Fitting a nanobody to a tryptophan-rich surface

The patch of target that this binder covers is rich in aromatic side chains, above all tryptophans. Among them lie an arginine, a glutamate, an asparagine and a glycine-containing loop, so a binder meets broad greasy faces beside a few places for charge or hydrogen bonds. The target is a CULT domain-containing protein from Terasakiella, and the binder is a nanobody, a single antibody domain that reaches out with three loops, CDR1, CDR2 and CDR3. Both the structures and the verdicts on binding here are computed from models; nothing was measured.

Target sequence: MPLDAQKDLSDKDELLLGKEKLFCASCGHWVTTNELKVSIKEAHDHTVFNPAGIVFNIGCFRDAPGCWATGTPSSDFSWFSGYHWRMALCEGCGKHMGWLFTGGEPFPAFYGLILKYLSETSNNDTKS
Starting nanobody: QVQLVESGGGLVQAGGSLRLSCAASGFTPNVDVMAWYRQAPGKEREWVAAISVGDGSTRYADSVKGRFTISRDNAKNTVYLQMNSLKPEDTAVYYCNVLQIINIDYFEDYWGQGTQVTVSA

Predicted starting complex, target first:
Amino acid sequence: MPLDAQKDLSDKDELLLGKEKLFCASCGHWVTTNELKVSIKEAHDHTVFNPAGIVFNIGCFRDAPGCWATGTPSSDFSWFSGYHWRMALCEGCGKHMGWLFTGGEPFPAFYGLILKYLSETSNNDTKS
Amino acid sequence: QVQLVESGGGLVQAGGSLRLSCAASGFTPNVDVMAWYRQAPGKEREWVAAISVGDGSTRYADSVKGRFTISRDNAKNTVYLQMNSLKPEDTAVYYCNVLQIINIDYFEDYWGQGTQVTVSA
Repeated sequence: MPLDAQKDLSDKDELLLGKEKLFCASCGHWVTTNELKVSIKEAHDHTVFNPAGIVFNIGCFRDAPGCWATGTPSSDFSWFSGYHWRMALCEGCGKHMGWLFTGGEPFPAFYGLILKYLSETSNNDTKS
Repeated sequence: QVQLVESGGGLVQAGGSLRLSCAASGFTPNVDVMAWYRQAPGKEREWVAAISVGDGSTRYADSVKGRFTISRDNAKNTVYLQMNSLKPEDTAVYYCNVLQIINIDYFEDYWGQGTQVTVSA
């Protein structure tokens, strides 16, 4: 026999547990969830290099609702064969979060997000 | 040679309106994102609004949604920020920002000198 009528809270708690949220480390804006992780080229995590030799550690997600993709799609120096890239910015603060990759297979689109710019906690500052 | 020329700041009473403008010149090939940031005394600079040149899409900080509108003059590299229903917490120096995407990981951003907006109670 149930002792309380807080089904809504239980459903909310279960949804939160099943969708580990990931936030912008700079501003705390919600960006994506662990449920949206995807493997591209046999891995979620990739270490990629730009033409100047700077290293990025990125994670692949099939969607990033807290990002805004902008710019013209380009295949120049794309790390994922068959994909064009666009810059992805945090919708909360405008920081560069990674890239939207489009036009490839098996996923027509996915985000490559720079992992060090993601945080598992929304409480990224307590004033003190 | 890149130049950003801002105008439109001033003193206004709460509930009033201001329109900021920023003329961008000297960019080659084209700019990719035009944006407004603001910085209040004792606070970090924050993103206010942005517009993508390529497709015209816009984004707004939650604190200004429904009150501020960013737009761009198609014939000129000029971006506007229409600020309505102004509040004292909107008081800040407003900076024009231009983002130019050069390569997958190389971006250049340019900043104006800023224009003061003061909203009195």

Numbers run sequentially along each chain. In the starting model, the binder's CDR1 and CDR2 lie over the target's W68, T70, R86 and E91, while its CDR3 reaches N50, F77, W79, W85, M87 and W99. Each round applies its changes to the reference, meaning the best design so far.

Problem: The first round makes two changes in CDR2, D55S and R59L. In the reference, D55 forms a salt bridge with the target's R86, and R59 forms one with the target's E91 while lying against W68. Can the loop do without these charges?

Solution: The pair comes out behind in the prediction, and the reference stays. Neither new side chain is placed with confidence. A likely reason is that serine and leucine carry no charge, so neither can replace a salt bridge. The two losses can't be weighed separately.

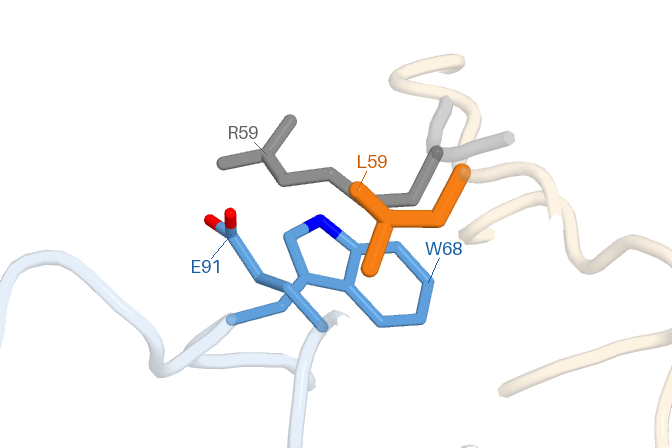
R59L beside the target's W68 and E91, with the old side chain in gray, the new one in orange and the target's residues in blue. Dashes in these pictures mark polar contacts in a single prediction; the text counts only contacts that most of the models share.

Problem: Next come two CDR3 changes, I101V and N103S. I101 sits against the target's W85 and M87, and N103 against F77. What does trimming both side chains do?

Solution: Almost nothing: the modelled interaction is about as strong as before, and the reference stays. V101 keeps W85 and M87, while S103 only grazes W85. Valine is nearly the same shape as isoleucine, which may be why that contact survives.

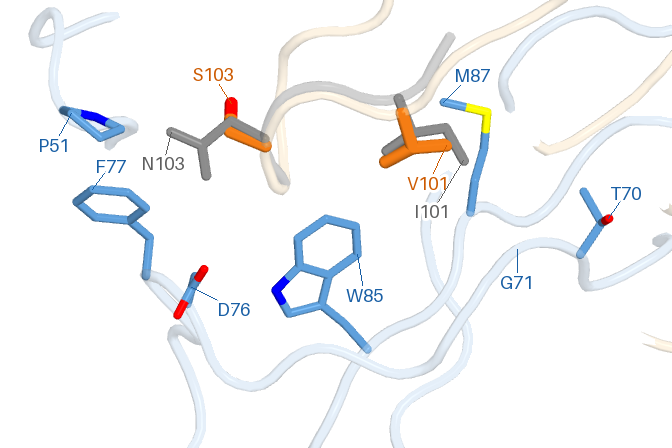
I101V and N103S near the target's F77, W85 and M87.

Problem: This round joins V33Y in CDR1 with I104L in CDR3. V33 lies on the target's W68 and T70. I104 nestles among F77, W79, W85 and W99, and its backbone hydrogen-bonds to W99. Is there room for a large aromatic ring at one site and a reshaped greasy side chain at the other?

Solution: The modelled interaction gets weaker, so the reference stays. Neither new residue settles into a trustworthy position. Tyrosine is much bigger than valine and may crowd its site, though the leucine could equally be at fault.

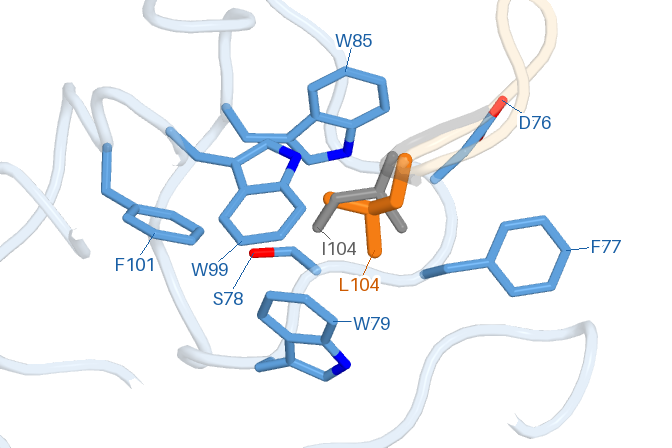
I104L among the target's F77, W79, W85 and W99.

Problem: Two CDR2 residues now grow: I51F and S57Y. I51 has only slight contact with the target's W68, while S57 hydrogen-bonds to that tryptophan. Would more aromatic surface help here?

Solution: The double change is predicted to weaken binding, and the reference is kept. The model is unsure where either ring goes. Both replacements are bulky, so crowding is a reasonable guess, but the round can't say which one matters more.

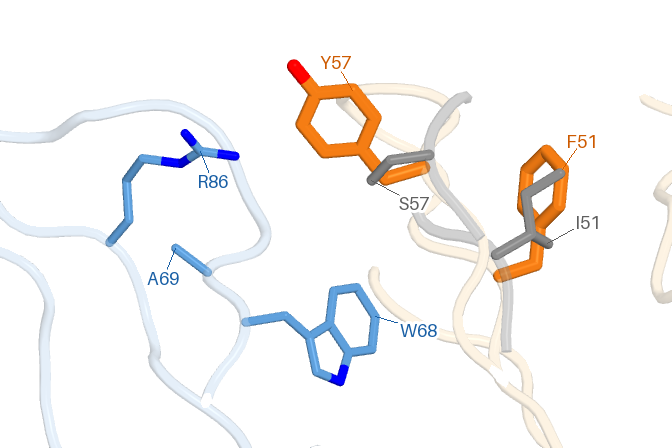
S57Y and I51F near the target's W68, A69 and R86.

Problem: R59T in CDR2 is paired with I101N in CDR3. R59 holds its salt bridge to the target's E91 and its place on W68; I101 rests on W85 and M87. Can small or polar side chains take over?

Solution: This version falls behind in the prediction, leaving the reference as it was. Neither replacement has a dependable placement. Threonine has no charge to offer E91, and asparagine is a polar stand-in for a greasy residue, so both swaps look poorly matched to their surroundings.

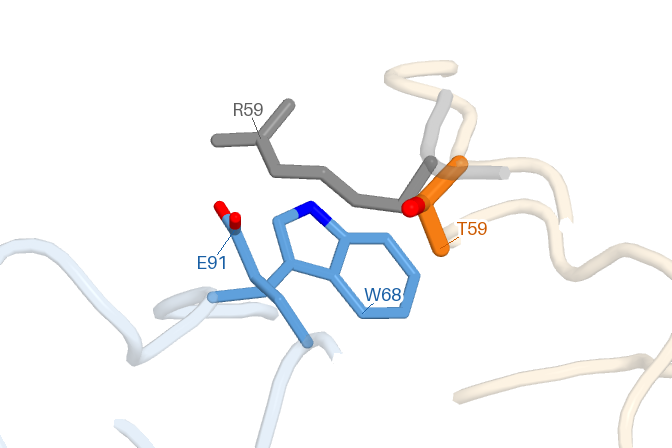
R59T facing the target's W68 and E91.

Problem: One negative charge arrives and another leaves: S52D in CDR2 and D105S in CDR3. S52 lies on the target's W68 and hydrogen-bonds to T70. D105 hydrogen-bonds to N50 and sits against N50 and F56. Which surroundings suit an aspartate?

Solution: The pair comes out ahead in the prediction and becomes the new reference. D52 keeps the old contacts, adds a hydrogen bond to the backbone of G71 and forms a salt bridge with R86. S105 keeps its N50 bond and also meets W79. The added charge opposite an arginine probably helps, though the two changes were not tested apart.

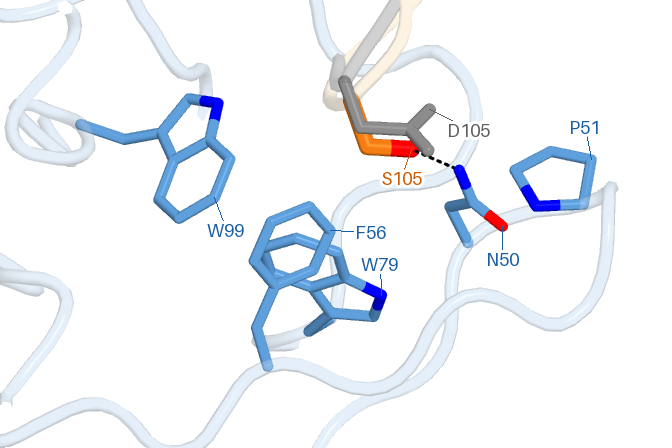
D105S near the target's N50, F56, W79 and W99.

Problem: With D52 and S105 in place, CDR2 receives I51G and D55Y. I51 barely reaches the target's W68; D55 has its salt bridge with R86. Can a tyrosine replace the aspartate while its neighbor shrinks to nothing?

Solution: The modelled interaction gets much weaker, and the reference stands. Both residues lack a reliable pose. Tyrosine cannot supply the negative charge that faced R86, which may explain part of the drop; glycine's share is unknown.

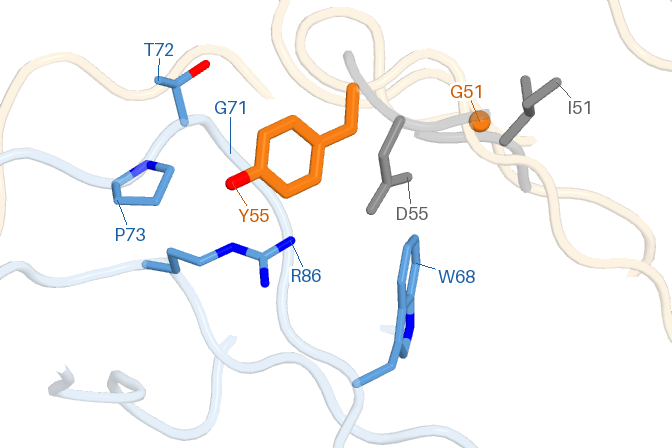
D55Y and I51G near the target's W68, G71, T72 and R86.

Problem: V33T in CDR1 and N103M in CDR3 come together. V33 covers parts of the target's W68 and T70, whereas N103 now has only light contact with P51, F77 and W85. Is a little polarity useful at 33, and a longer greasy chain at 103?

Solution: The combination is predicted to strengthen binding and is carried forward. T33 stays on W68 and gains a hydrogen bond to T70, while M103 just brushes W85. Some contacts disappear elsewhere, including the S57 bond to W68. Threonine is close to valine in size but can hydrogen-bond, a plausible advantage beside T70.

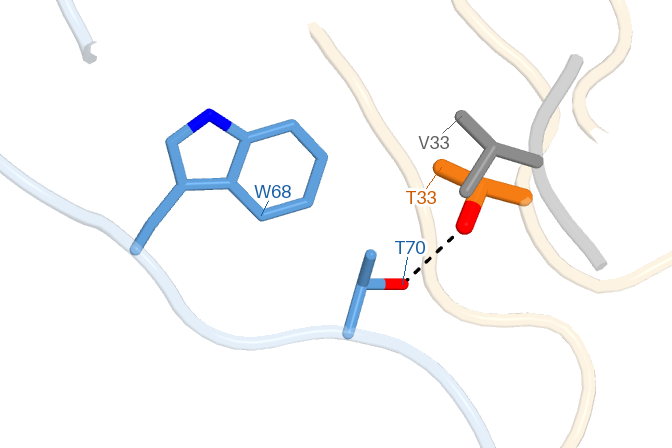
V33T beside the target's W68 and T70.

Problem: The next changes are D32Y in CDR1 and I104T in CDR3. D32 lightly touches the target's T70 and G71. I104 fills the space among F77, W79, W85 and W99, with its backbone bonded to W99. Does either site accept such a different side chain?

Solution: Together they land far behind in the prediction, so the reference is unchanged. The model gives no firm position for either. Threonine is smaller and more polar than isoleucine, a likely poor match for so many aromatic neighbors, but Y32 may contribute too.

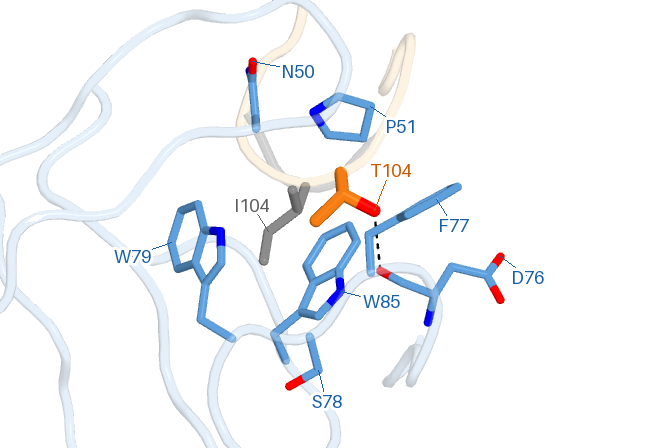
I104T near the target's F77, W79 and W85.

Problem: A50L enlarges a CDR2 residue that lies on the target's W68, and S105A removes the CDR3 hydroxyl that bonds to N50. S105 also touches F56. Can extra greasy surface make up for a lost hydrogen bond?

Solution: The modelled interaction gets weaker, and the reference remains. L50 still covers W68, and A105 keeps N50 and F56 and adds W99, but the hydrogen bond is gone. Alanine's side chain cannot form one, which may be the cost, unless the larger leucine is to blame.

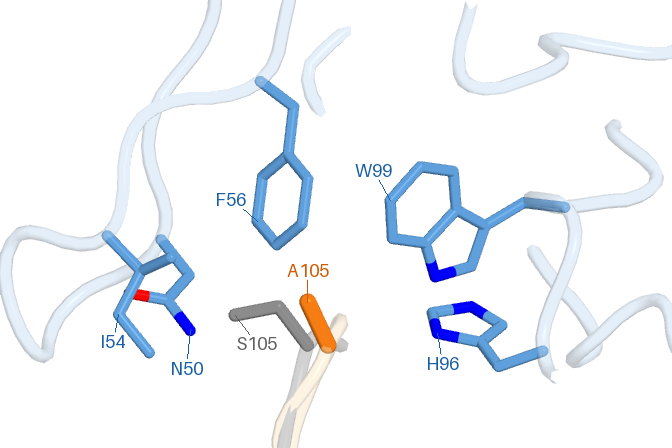
S105A near the target's N50, F56 and W99.

Problem: Two conservative swaps follow, R59K in CDR2 and I101L in CDR3. R59 pairs with the target's E91 and lies on W68; I101 sits on W85 and M87. Charge and greasiness are both preserved. Is that enough?

Solution: It isn't, in the model: the pair is predicted to weaken binding greatly, and the reference holds. Yet K59 keeps both its salt bridge and W68, and L101 keeps both its neighbors. The listed contacts therefore don't explain the fall.

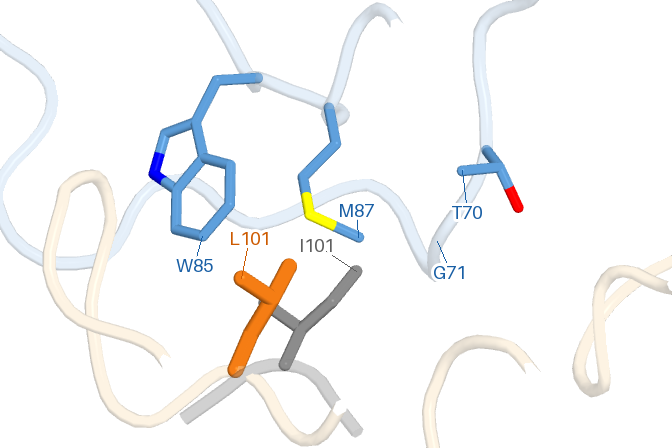
I101L near the target's W85 and M87.

Problem: G54A adds a methyl group in CDR2, where G54 has no steady contact with the target. L99R puts a long charged chain in CDR3, where L99 only skims T70, M87 and L89. What might these edge positions offer?

Solution: The two changes come out ahead in the prediction and give a new reference. A54 now rests on G71, and R99 lightly touches L89 and G94. Around them, D32 gains hydrogen bonds to T70 and the backbone of G71, while T33 and D52 lose their bonds to T70 and D52 loses its salt bridge with R86. Alanine's small greasy surface may help against G71, but the wider shift makes credit hard to assign.

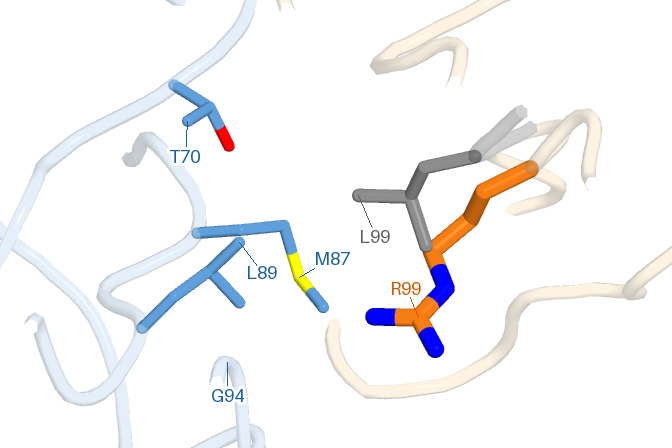
L99R near the target's T70, M87, L89 and G94.

Problem: CDR3 now takes M103S and I104P. M103 lies on the target's P51; I104 touches F77, W79, W85, W99 and F101. Can a proline sit among those aromatics?

Solution: The modelled interaction becomes far weaker, and the reference stays. S103 touches P51 and F77, and P104 keeps most of its neighbors and a backbone bond to W99. However, D32 loses its contacts with T70 and G71, even as D52 and D55 pair with R86. Proline stiffens the backbone, so it may disturb how the loops settle.

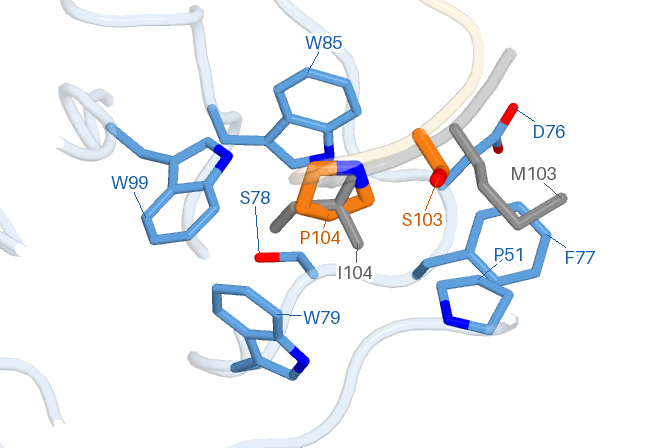
I104P and M103S near the target's P51, F77, W79, W85 and W99.

Problem: I101V returns, this time with M103S. I101 covers the target's W85 and M87, and M103 covers P51. Does trimming CDR3 matter in this newer background?

Solution: This time the trimmed design falls behind, and the reference is retained. V101 keeps W85 but not M87, while S103 has only faint contact with P51, F77 and W85. Both side chains are smaller, so lost greasy surface is a fair inference.

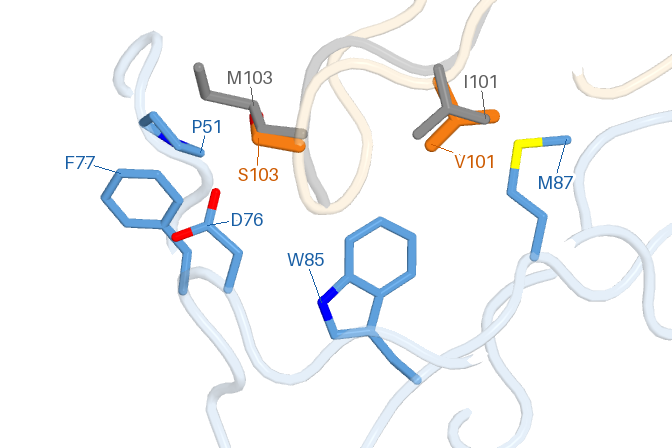
M103S and I101V near the target's P51, F77, W85 and M87.

Problem: S57D in CDR2 is combined with I104P in CDR3. S57 hydrogen-bonds to the target's W68, and I104 sits in its aromatic cluster. Does proline fare differently with this partner?

Solution: The pair is predicted to weaken binding by a wide margin; the reference doesn't change. D57 keeps the bond to W68, and P104 keeps four aromatic neighbors while its backbone bonds to N50. D32 again loses T70 and G71, a possible cause, since those contacts are polar ones the reference relies on in the model.

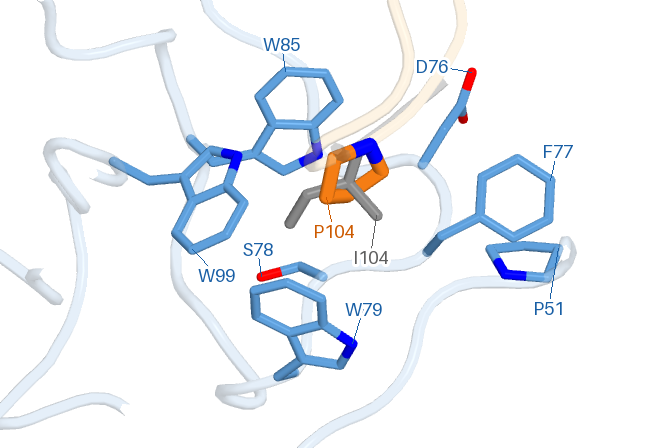
I104P near the target's F77, W79, W85 and W99.

Problem: I104P now comes with I102F, also in CDR3. I102 has no steady contact with the target, whereas I104 touches F77, W79, W85, W99 and F101. Could a larger neighbor make the proline acceptable?

Solution: The design still comes out behind, though less severely than in the previous round, and the reference stays. F102 finds no lasting contact either. P104 loses F101 but gains a backbone bond to N50, so the contacts alone give no clear reason.

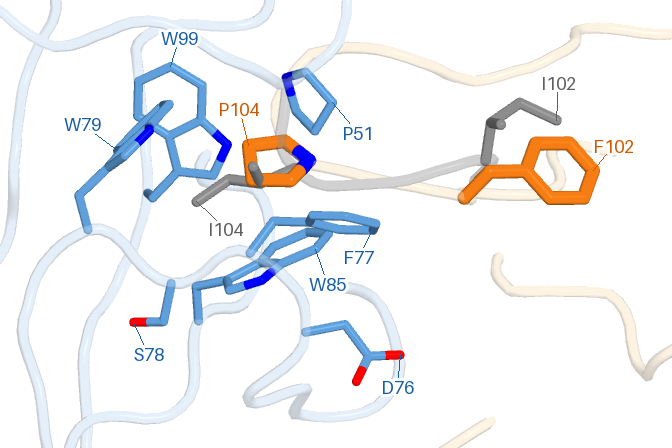
I104P and I102F near the target's F77, W79, W85 and W99.

Problem: V31I in CDR1 joins I104P. V31 has no steady contact with the target, and I104 has its usual aromatic neighbors. Does a slightly larger residue in a different loop alter the result?

Solution: The modelled interaction gets much weaker, and the reference is kept. I31 still makes no steady contact. P104 repeats its four aromatic contacts and its backbone bond to N50, while D32 lets go of T70 and G71. As before, a stiffer backbone at 104 is a plausible source of trouble.

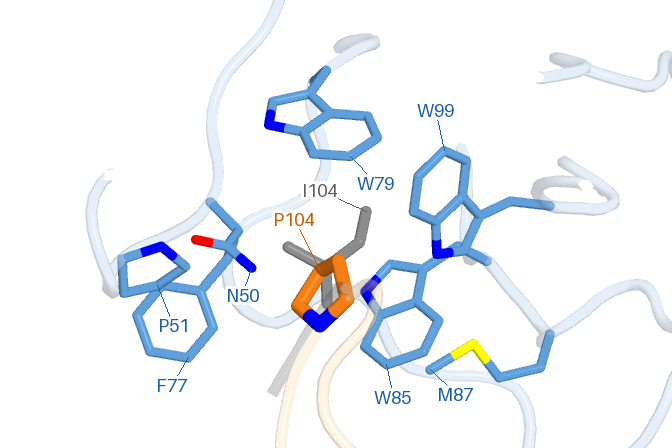
I104P near the target's N50, F77, W79, W85 and W99.

The best design overall is therefore the one carrying S52D, D105S, V33T, N103M, G54A and L99R. It is predicted to bind far more strongly than the start, with moderate confidence in its modelled interface.

Final nanobody: QVQLVESGGGLVQAGGSLRLSCAASGFTPNVDTMAWYRQAPGKEREWVAAIDVADGSTRYADSVKGRFTISRDNAKNTVYLQMNSLKPEDTAVYYCNVRQIIMISYFEDYWGQGTQVTVSA

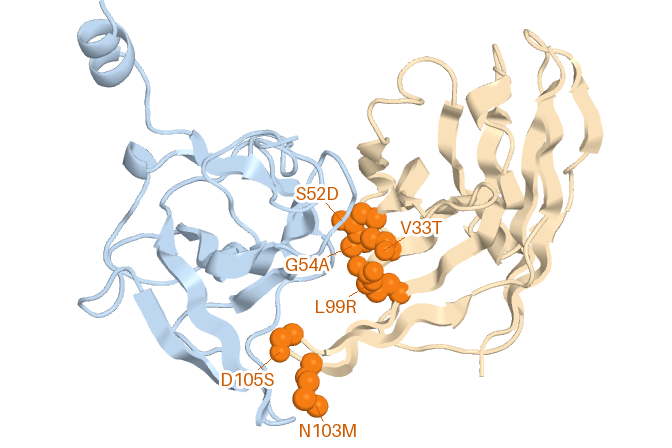
The whole final complex, with the target in pale blue, the binder in pale orange and the side chains that differ from the start as orange spheres.

What does this target want from a binder? The predictions favor a greasy, branched isoleucine at 104, set among F77, W79, W85, W99 and F101. Leucine, threonine and proline there all came out behind, proline with four different partners, although no change at 104 was tried alone. Isoleucine also looks best at 101, against W85 and M87; valine was neutral once and behind once, each time with a partner.

Near E91 and W68, the predictions favor arginine at 59. Leucine, threonine and even lysine trailed, always in company. Small residues suit 50 and 57 on W68, and the larger ones tried there did no better. Around T70 and G71, polar side chains fit: aspartate at 32 and 52, and threonine at 33. At 105, serine keeps a hydrogen bond to N50 that alanine cannot.

Methionine at 103, alanine at 54 and arginine at 99 arrived in winning pairs, so their own worth is less certain. W47 and F107 also touch the target but were never varied. What to avoid, on this evidence, is proline at 104, bulk at 33, 51 or 57, and loss of charge at 59. Even then, preserved contacts don't guarantee a good prediction, as the lysine and leucine pair shows.